# Mutating a minibinder against a bacterial DUF177 protein

The target is a bacterial DUF177 domain-containing protein.

Target sequence: MSIIVSEIPPEGLSIDCTRDESWFKSRAPQETARRFHVYEILFHCRADRAGQRVSLRGNVAVHCSTACTRCLELFSLSLRGDFFYAMTPSQAGYEQDSDTELAEGDLETGIYRDDLIELEPIILEQVLLQFPISAVCSENCKGLCPVCGQNLNKGDCGHTTEETKNSPFTVLKNFKVAKKGS

Starting minibinder: SRREREMLRELMEEVDEYRRANPGATRREIMDHAYRLFLQARAQDRGISRRSLQEVFRVYLRRVRRQ

In silico complex, binder last:
């Protein structure tokens, strides 16, 4: 999917599209695709042209499910991000050098070539930016009991920090049983 | 900004090390590893803004893909 820059109308161009699970799985890093079951991506973008400069402004929404890092239960997660790209044409057949302070503009602007802006890489980049480092089902998630592994959001197993010291796991760790005698 | 350039430089160096250690790596394997490196760097740098992360990530992926 691409935008032909010279064909952007004076009033601008609005693009709405969706991407599905198969699109994401075929393009995303394998670890991310296994961890996050993405079933819907919504992409909204407006392109406005002023001369050879194009502004891309929009948002992505990512609907997925994943396992809570605290209690391991599957839960639904909806992620959103806004974006802005200031796109300028590549200079007459020259590639920008990847390594210099002279390329500082590259950190704030994009480059397009051959009168085309490719949207597929932009969609993927914005989607990949939305995933959290750790996903919790709730800020108040109680997690798992360190003694028995019960999901504490579903019920209280009756263990405490005091009971953790007396647990069968503590006994299996002979070194801790010895320290408990003090 | 300076922080953005430093993060980008460090990430590109780590990708180059991966390539040297894994000369048979496919493009897909290199891109997968590059994303993992970015996530680790994001987790370690608590002071970097979301905007700066977005700018670094965009340039980083483009440069890794280009090589």
């Amino acid at each position: 999917m691409s935008i032909i820059v010279s064909e952007i109308p004076p009033e601008g161009l609005s693009i709405d599209c969706t991407r599905d699970e198969s699109w994401f799985k075929s393009r995303a890093p394998q670890e991310t695709a296994r961890r996050f079951h993405v079933y819907e991506i919504l992409f909204h973008c407006r392109a406005d042209r002023a001369g050879q400069r194009v502004s891309l402004r929009g948002n992505v929404a990512v609907h997925c499910s994943t396992a809570c890092t605290r209690c391991l239960e599957l839960f639904s997660l909806s992620l959103r991000g806004d974006f802005f790209y200031a796109m300028t044409p590549s200079q007459a057949g020259y590639e920008q050098d990847s390594d210099t302070e002279l390329a500082e503009g590259d950190l704030e602007t994009g480059i397009y070539r051959d009168d085309l802006i490719e949207l597929e890489p932009i969609i993927l980049e914005q989607v990949l930016l939305q995933f959290p480092i750790s996903a919790v089902c709730s800020e108040n998630c109680k997690g798992l009991c360190p003694v028995c592994g019960q999901n504490l959001n579903k019920g209280d197993c009756g263990h405490t920090t005091e009971e953790t010291k007396n647990s069968p796991f503590t006994v299996l760790k002979n070194f801790k049983v010895a320290k408990k005698g003090s | 900004s300076r922080r953005e350039r430093e993060m980008l430089r460090e990430l590109m160096e780590e990708v180059d090390e991966y390539r040297r250690a894994n000369p048979g790596a496919t493009r897909r394997e290199i891109m997968d590893h590059a994303y993992r490196l970015f996530l680790q760097a994001r987790a370690q740098d608590r002071g970097i803004s979301r905007r700066s992360l977005q700018e670094v990530f965009r340039v980083y992926l483009r440069r890794v893909r280009r090589q």

Every structure here is computed, and every verdict on binding is a prediction from the modeled interface, not a measurement.

## Q44→R + L61→M + R63→F

What do one mutation in helix 2 and two in helix 3 do? The mutant is more likely to bind, by the model, and becomes the running best. Binder L61 only grazed target E125, whereas the longer, flexible methionine rests against it. Positions 44 and 63 make no steady contact before or after. Elsewhere, binder L8 gains target L102, while binder D32 and Y35 lose target P29 and T32, respectively. No single mutation can take the credit.

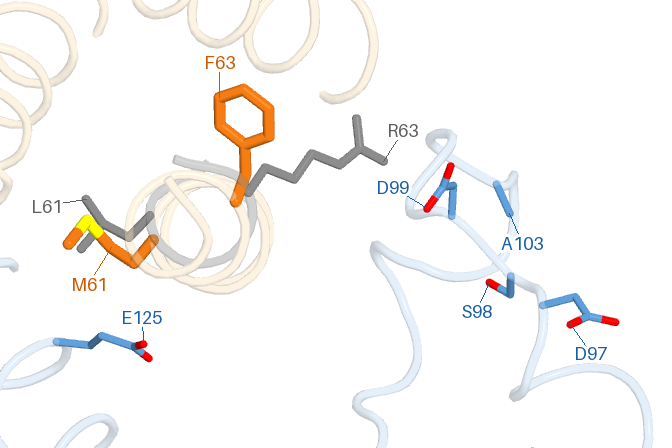
R63→F and L61→M near target D99, A103 and E125, with old side chains gray, new ones orange and target residues blue. These views use one predicted model apiece and draw its polar contacts as dashes; a bond that most other predictions lack is treated as absent in the text.

## F38→K + R66→S

How about lysine in helix 2 and serine at the end of helix 3? The model finds this mutant far less likely to bind and cannot place it reliably. Binder F38 lay against target L129, a greasy partner that probably suits a charged lysine poorly. Binder R66 sat near the like-charged target R113, but any relief from removing it fails to rescue the pair.

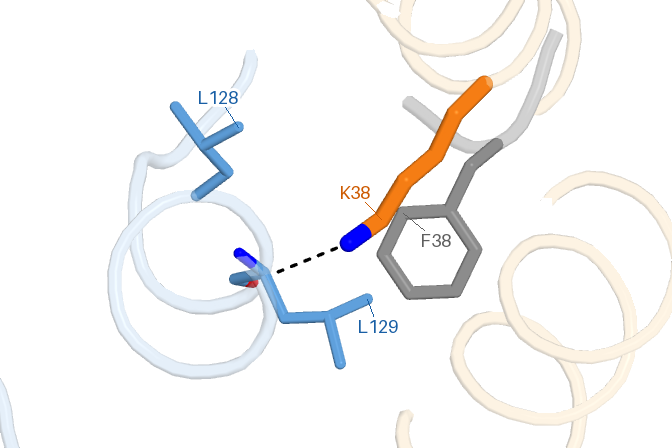
F38→K beside target L128 and L129.

## R42→Y + R66→G

What happens when two arginines give way to tyrosine and glycine? Binding becomes far less likely in the model, with no dependable docking. Binder R42 hydrogen-bonded to the backbone of target F131 and leaned on I133, an arrangement a rigid ring may not reproduce. Glycine at 66 could also loosen the helix end, so the blame is unresolved.

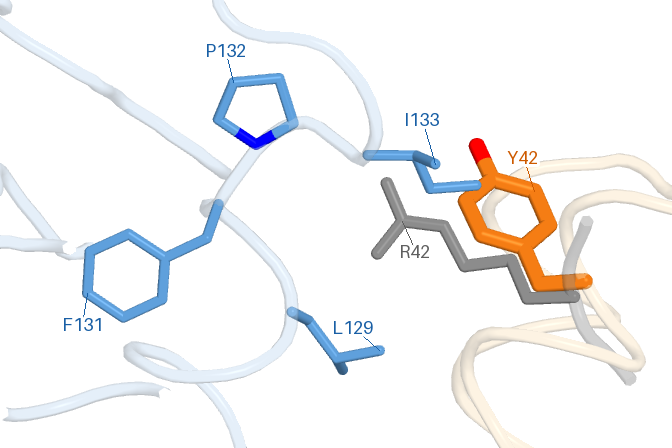
R42→Y beside target F131, P132 and I133.

## M31→L

Does swapping one hydrophobic residue for another in helix 2 matter? It does: the mutant is more likely to bind, by the model, and is the new running best. Binder M31 had no steady partner, but leucine nestles against target P29. Around it, binder R28 gains target Q30, and binder D32 and Y35 recover target P29 and T32. The compact, branched side chain seems to fit the proline ring and help seat its neighbors.

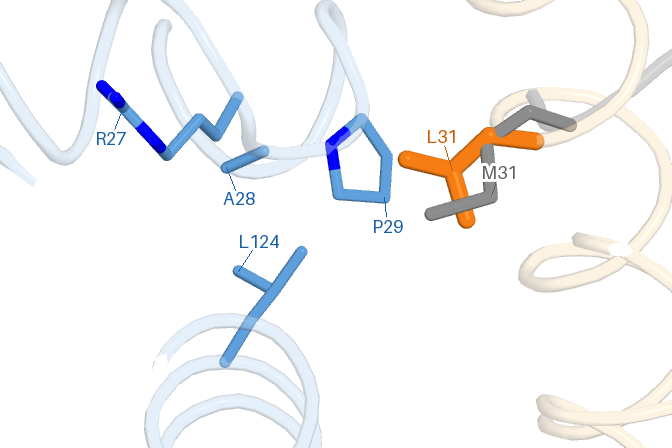
M31→L beside target A28, P29 and L124.

## D32→V

What about valine one position along? By the model, this mutant is far less likely to bind, and its placement is uncertain. Binder D32 touched target P29 and Q30 and hydrogen-bonded to the Q30 backbone. Valine's side chain cannot form hydrogen bonds, and its branching close to the main chain may crowd this loop.

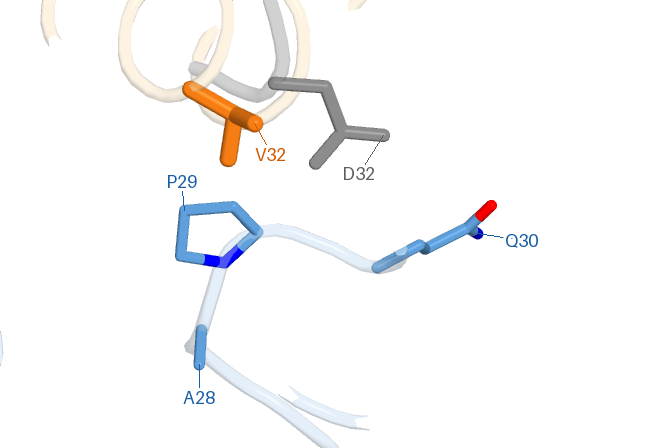
D32→V overlaid on the earlier design's pose, beside target P29 and Q30.

## R42→A

What if R42 alone shrinks to alanine? The result is less likely to bind, by the model. Alanine reaches neither the target's F131 backbone nor I133. Binder Y35 also loses target T32, binder F38 loses target L129, and binder Q54 loses its hydrogen bond to the target's D82 backbone. Arginine's long arm and polar tip appear to steady much of the interface.

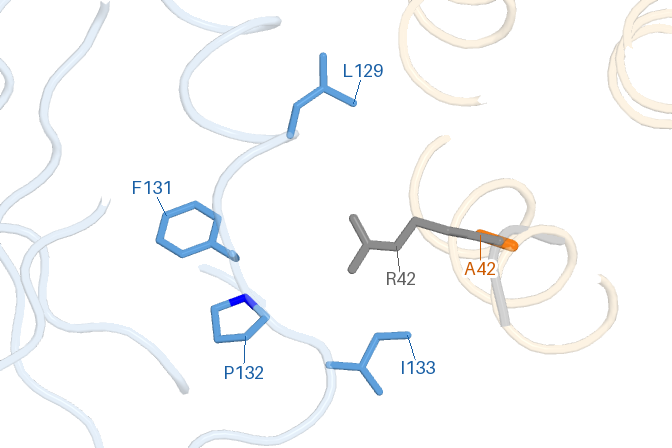
R42→A near target F131 and I133.

## E29→D + Q54→E + E55→Q

Do three conservative polar swaps shift anything? The mutant is about as likely to bind, by the model, so the running best stays. Binder position 29 remains out of contact. Binder E54 keeps target L129 but loses the bond to the D82 backbone, while binder Q55 keeps target L107 and adds E108. Binder F38 slips off target L129, and binder R58 loses a bond to the target's T109 backbone. These shifts may be minor or may offset each other.

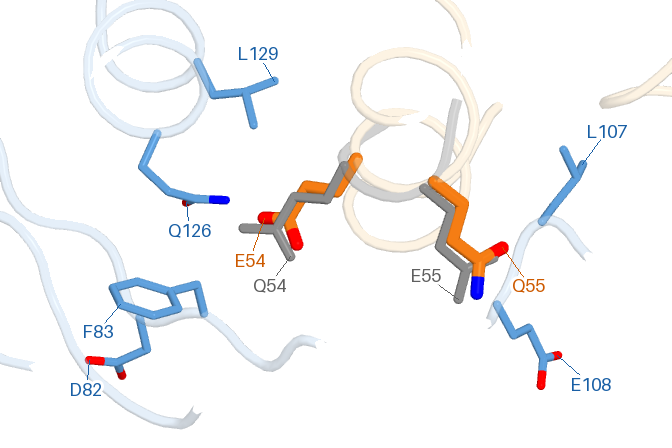
Q54→E and E55→Q near target D82, L107, E108 and L129.

## M61→F + R66→L

How does helix 3 take a phenylalanine and a leucine? The model rates the mutant far less likely to bind and settles on no trustworthy complex. Binder M61 rested against target E125, where a stiff ring may fit less well than a flexible chain. Leucine removes the binder's charge near target R113, but its own effect cannot be separated out.

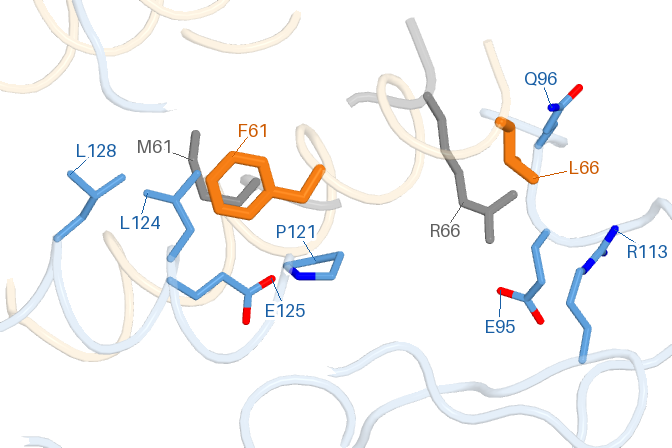
M61→F and R66→L near target R113, P121 and E125.

## R9→M + R28→I

Can hydrophobic residues stand in for arginines in helices 1 and 2? This mutant is far less likely to bind, by the model, and has no convincing placement. Binder R9 touched target L102. Binder R28 lay along target Q30 and hydrogen-bonded to the backbone of K25, S26 and A28. Isoleucine's side chain cannot make those bonds, making it the likelier culprit, though neither mutation is tested alone.

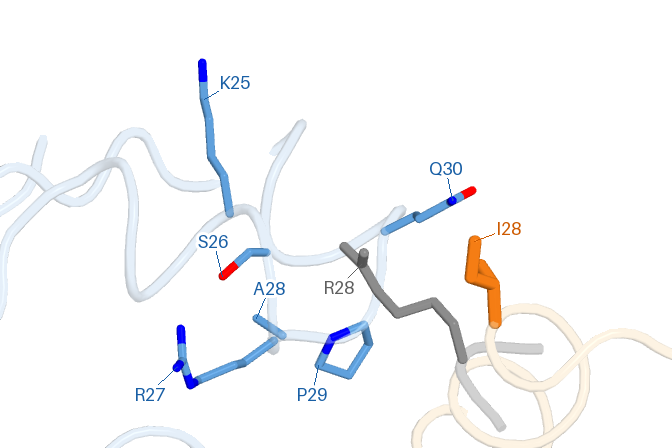
R28→I overlaid on the earlier design's pose, near target K25, S26, A28 and Q30.

## L31→D + A43→V

What do aspartate and valine do in helix 2? They leave the design less likely to bind, by the model. Binder D31 loses leucine's contact with target P29, and binder R28 and Y35 let go of target Q30 and T32, much as with methionine at 31. Binder V43 meets target I133 more fully than alanine did, and binder R58 trades its bond to the target's L107 backbone for a salt bridge with D106. Losing the nonpolar fit at P29 plausibly outweighs the gains.

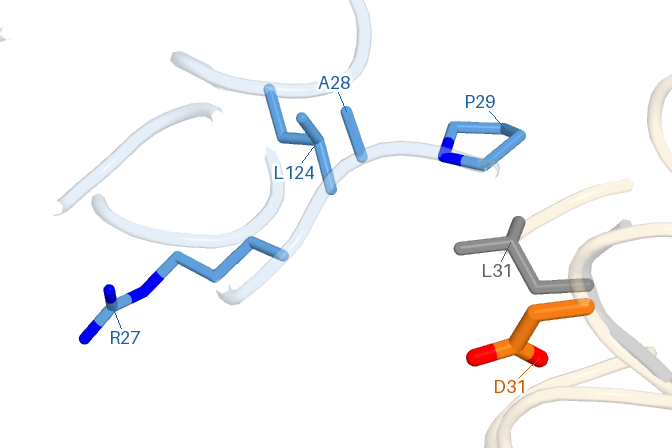
L31→D beside target A28, P29 and L124.

## R65→I + R66→H

What comes of replacing two adjacent arginines at the end of helix 3? By the model, binding is less likely. Binder R65 lay against target P121 and formed a salt bridge with E125, while isoleucine only brushes E125. Binder H66 avoids the like-charge encounter with target R113 but finds no steady partner. The lost salt bridge is a reasonable suspect.

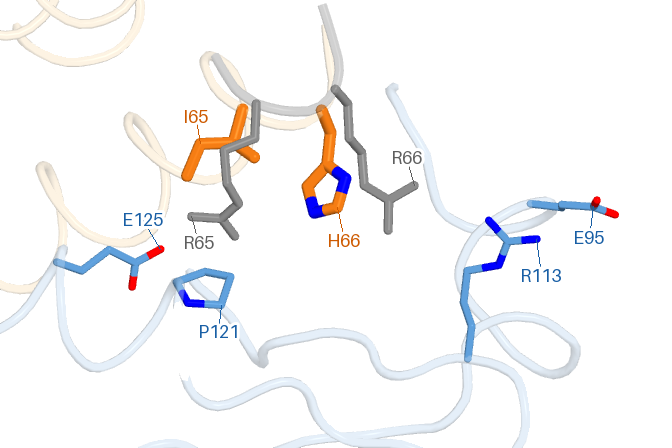
R65→I and R66→H near target R113, P121 and E125.

## R42→F + F57→W

How do aromatic replacements in helices 2 and 3 fare? The mutant comes out far less likely to bind in the model. Binder F42 keeps target I133 but loses the bond to the F131 backbone, again suggesting that arginine's tip matters. Binder W57 retains phenylalanine's contacts with target E125, L128 and L129 and adds a bond to the E125 backbone. Binder R28 loses target Q30, and binder R50 loses a hydrogen bond to target Q130. The contacts do not fully explain so large a drop.

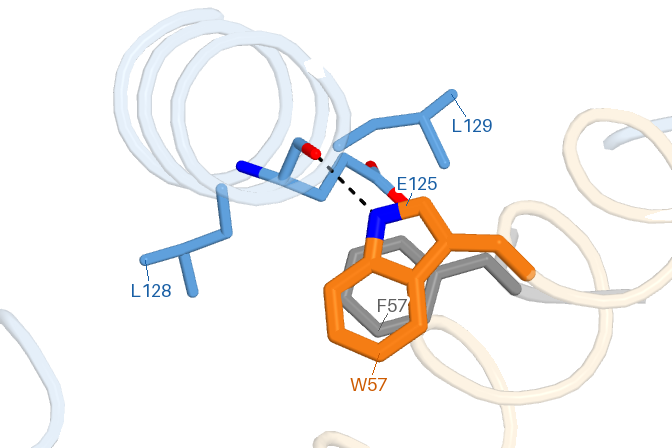
F57→W beside target E125, L128 and L129.

## E4→A + D32→S

What if two acidic residues become small and neutral? This mutant is more likely to bind, by the model, and takes over as the running best. Binder position 4 just skims target L107 either way. Binder S32 keeps target P29 and the bond to the Q30 backbone, so a small polar side chain seems to serve where valine did not. In helix 1, binder R5 gains bonds to the backbone of target E104 and G105, and binder M12 meets target D99. Shedding negative charge may help against this acidic stretch, but neither mutation is isolated.

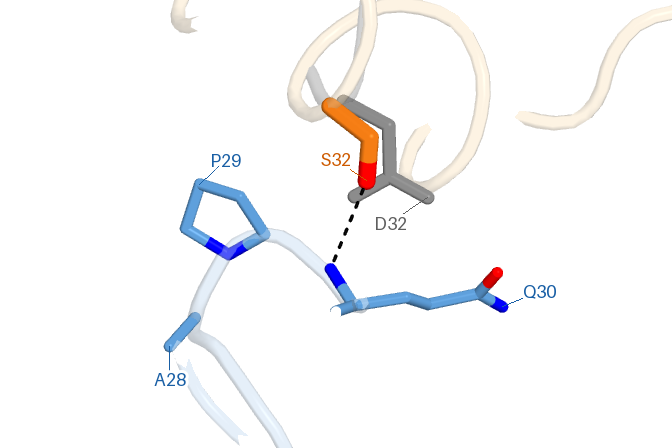
D32→S beside target A28, P29 and Q30.

## R50→Y + V59→F + R65→V

What do three mutations along helix 3 bring? The model judges the mutant far less likely to bind. Binder R50 scarcely reached target D82, whereas tyrosine touches L129 and hydrogen-bonds to Q130. Binder V59 sat against target L102 and L107, and the bulkier phenylalanine exchanges L102 for D106. Binder V65 loses target P121 and the E125 salt bridge. Binder R5 and M12 also lose target E104 and D99, hinting that the larger residue at 59 displaces that stretch.

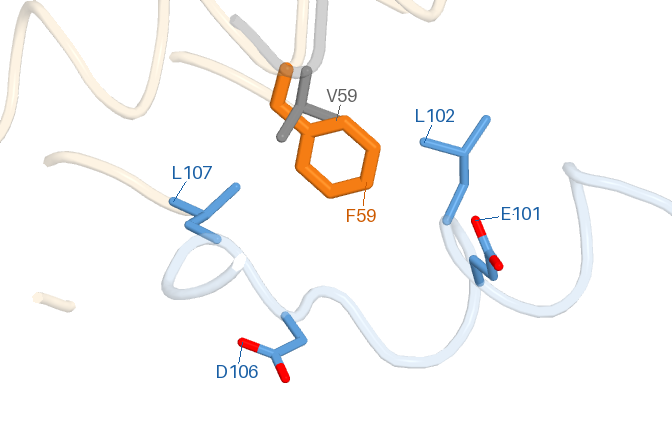
V59→F near target L102, D106 and L107.

## F63→Y

Does a single added hydroxyl in helix 3 register? Yes, the mutant is less likely to bind, by the model. Binder F63 by now rests on target L102, while tyrosine lies against D99 instead, and binder R5 loses its bond to the target's E104 backbone. The more polar ring appears to give up a useful hydrophobic contact.

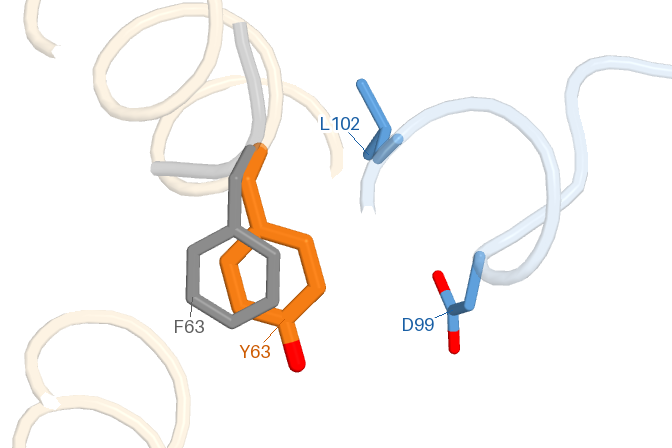
F63→Y near target D99 and L102.

## What this target wants

The best design overall carries Q44→R + L61→M + R63→F, then M31→L, then E4→A + D32→S. By the model, it is far more likely to bind than the start, with a confidently predicted interface.

Final minibinder: SRRAREMLRELMEEVDEYRRANPGATRREILSHAYRLFLQARARDRGISRRSLQEVFRVYMRFVRRQ

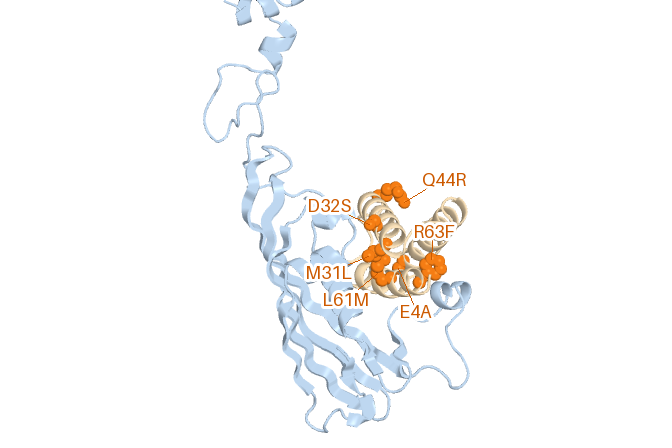
The final complex, with the target pale blue, the binder pale orange and side chains that differ from the start as orange spheres.

The predictions favor nonpolar side chains of the right size: binder L31 against target P29, and binder F63 against target L102. Binder Y35, F38 and F57 cover target L128 and L129, binder V59 meets target L102 and L107, and binder M61 lies along target E125, though none of these is tested alone.

They also favor polar groups that reach the target's backbone: arginine at binder 42 for target F131, probably arginine at binder 28 for target K25 and A28, and a small polar residue at binder 32 for target Q30. Binder R65 and R66 look worth keeping too. In the final design they form salt bridges with target E125 and D99, respectively, although both were only ever replaced alongside other mutations.

The clearest things to avoid are valine at binder 32, alanine at 42 and tyrosine at 63. With less certainty, the predictions also disfavor charge at binder 31 or 38 and bulkier aromatic rings at 42, 57, 59 or 61.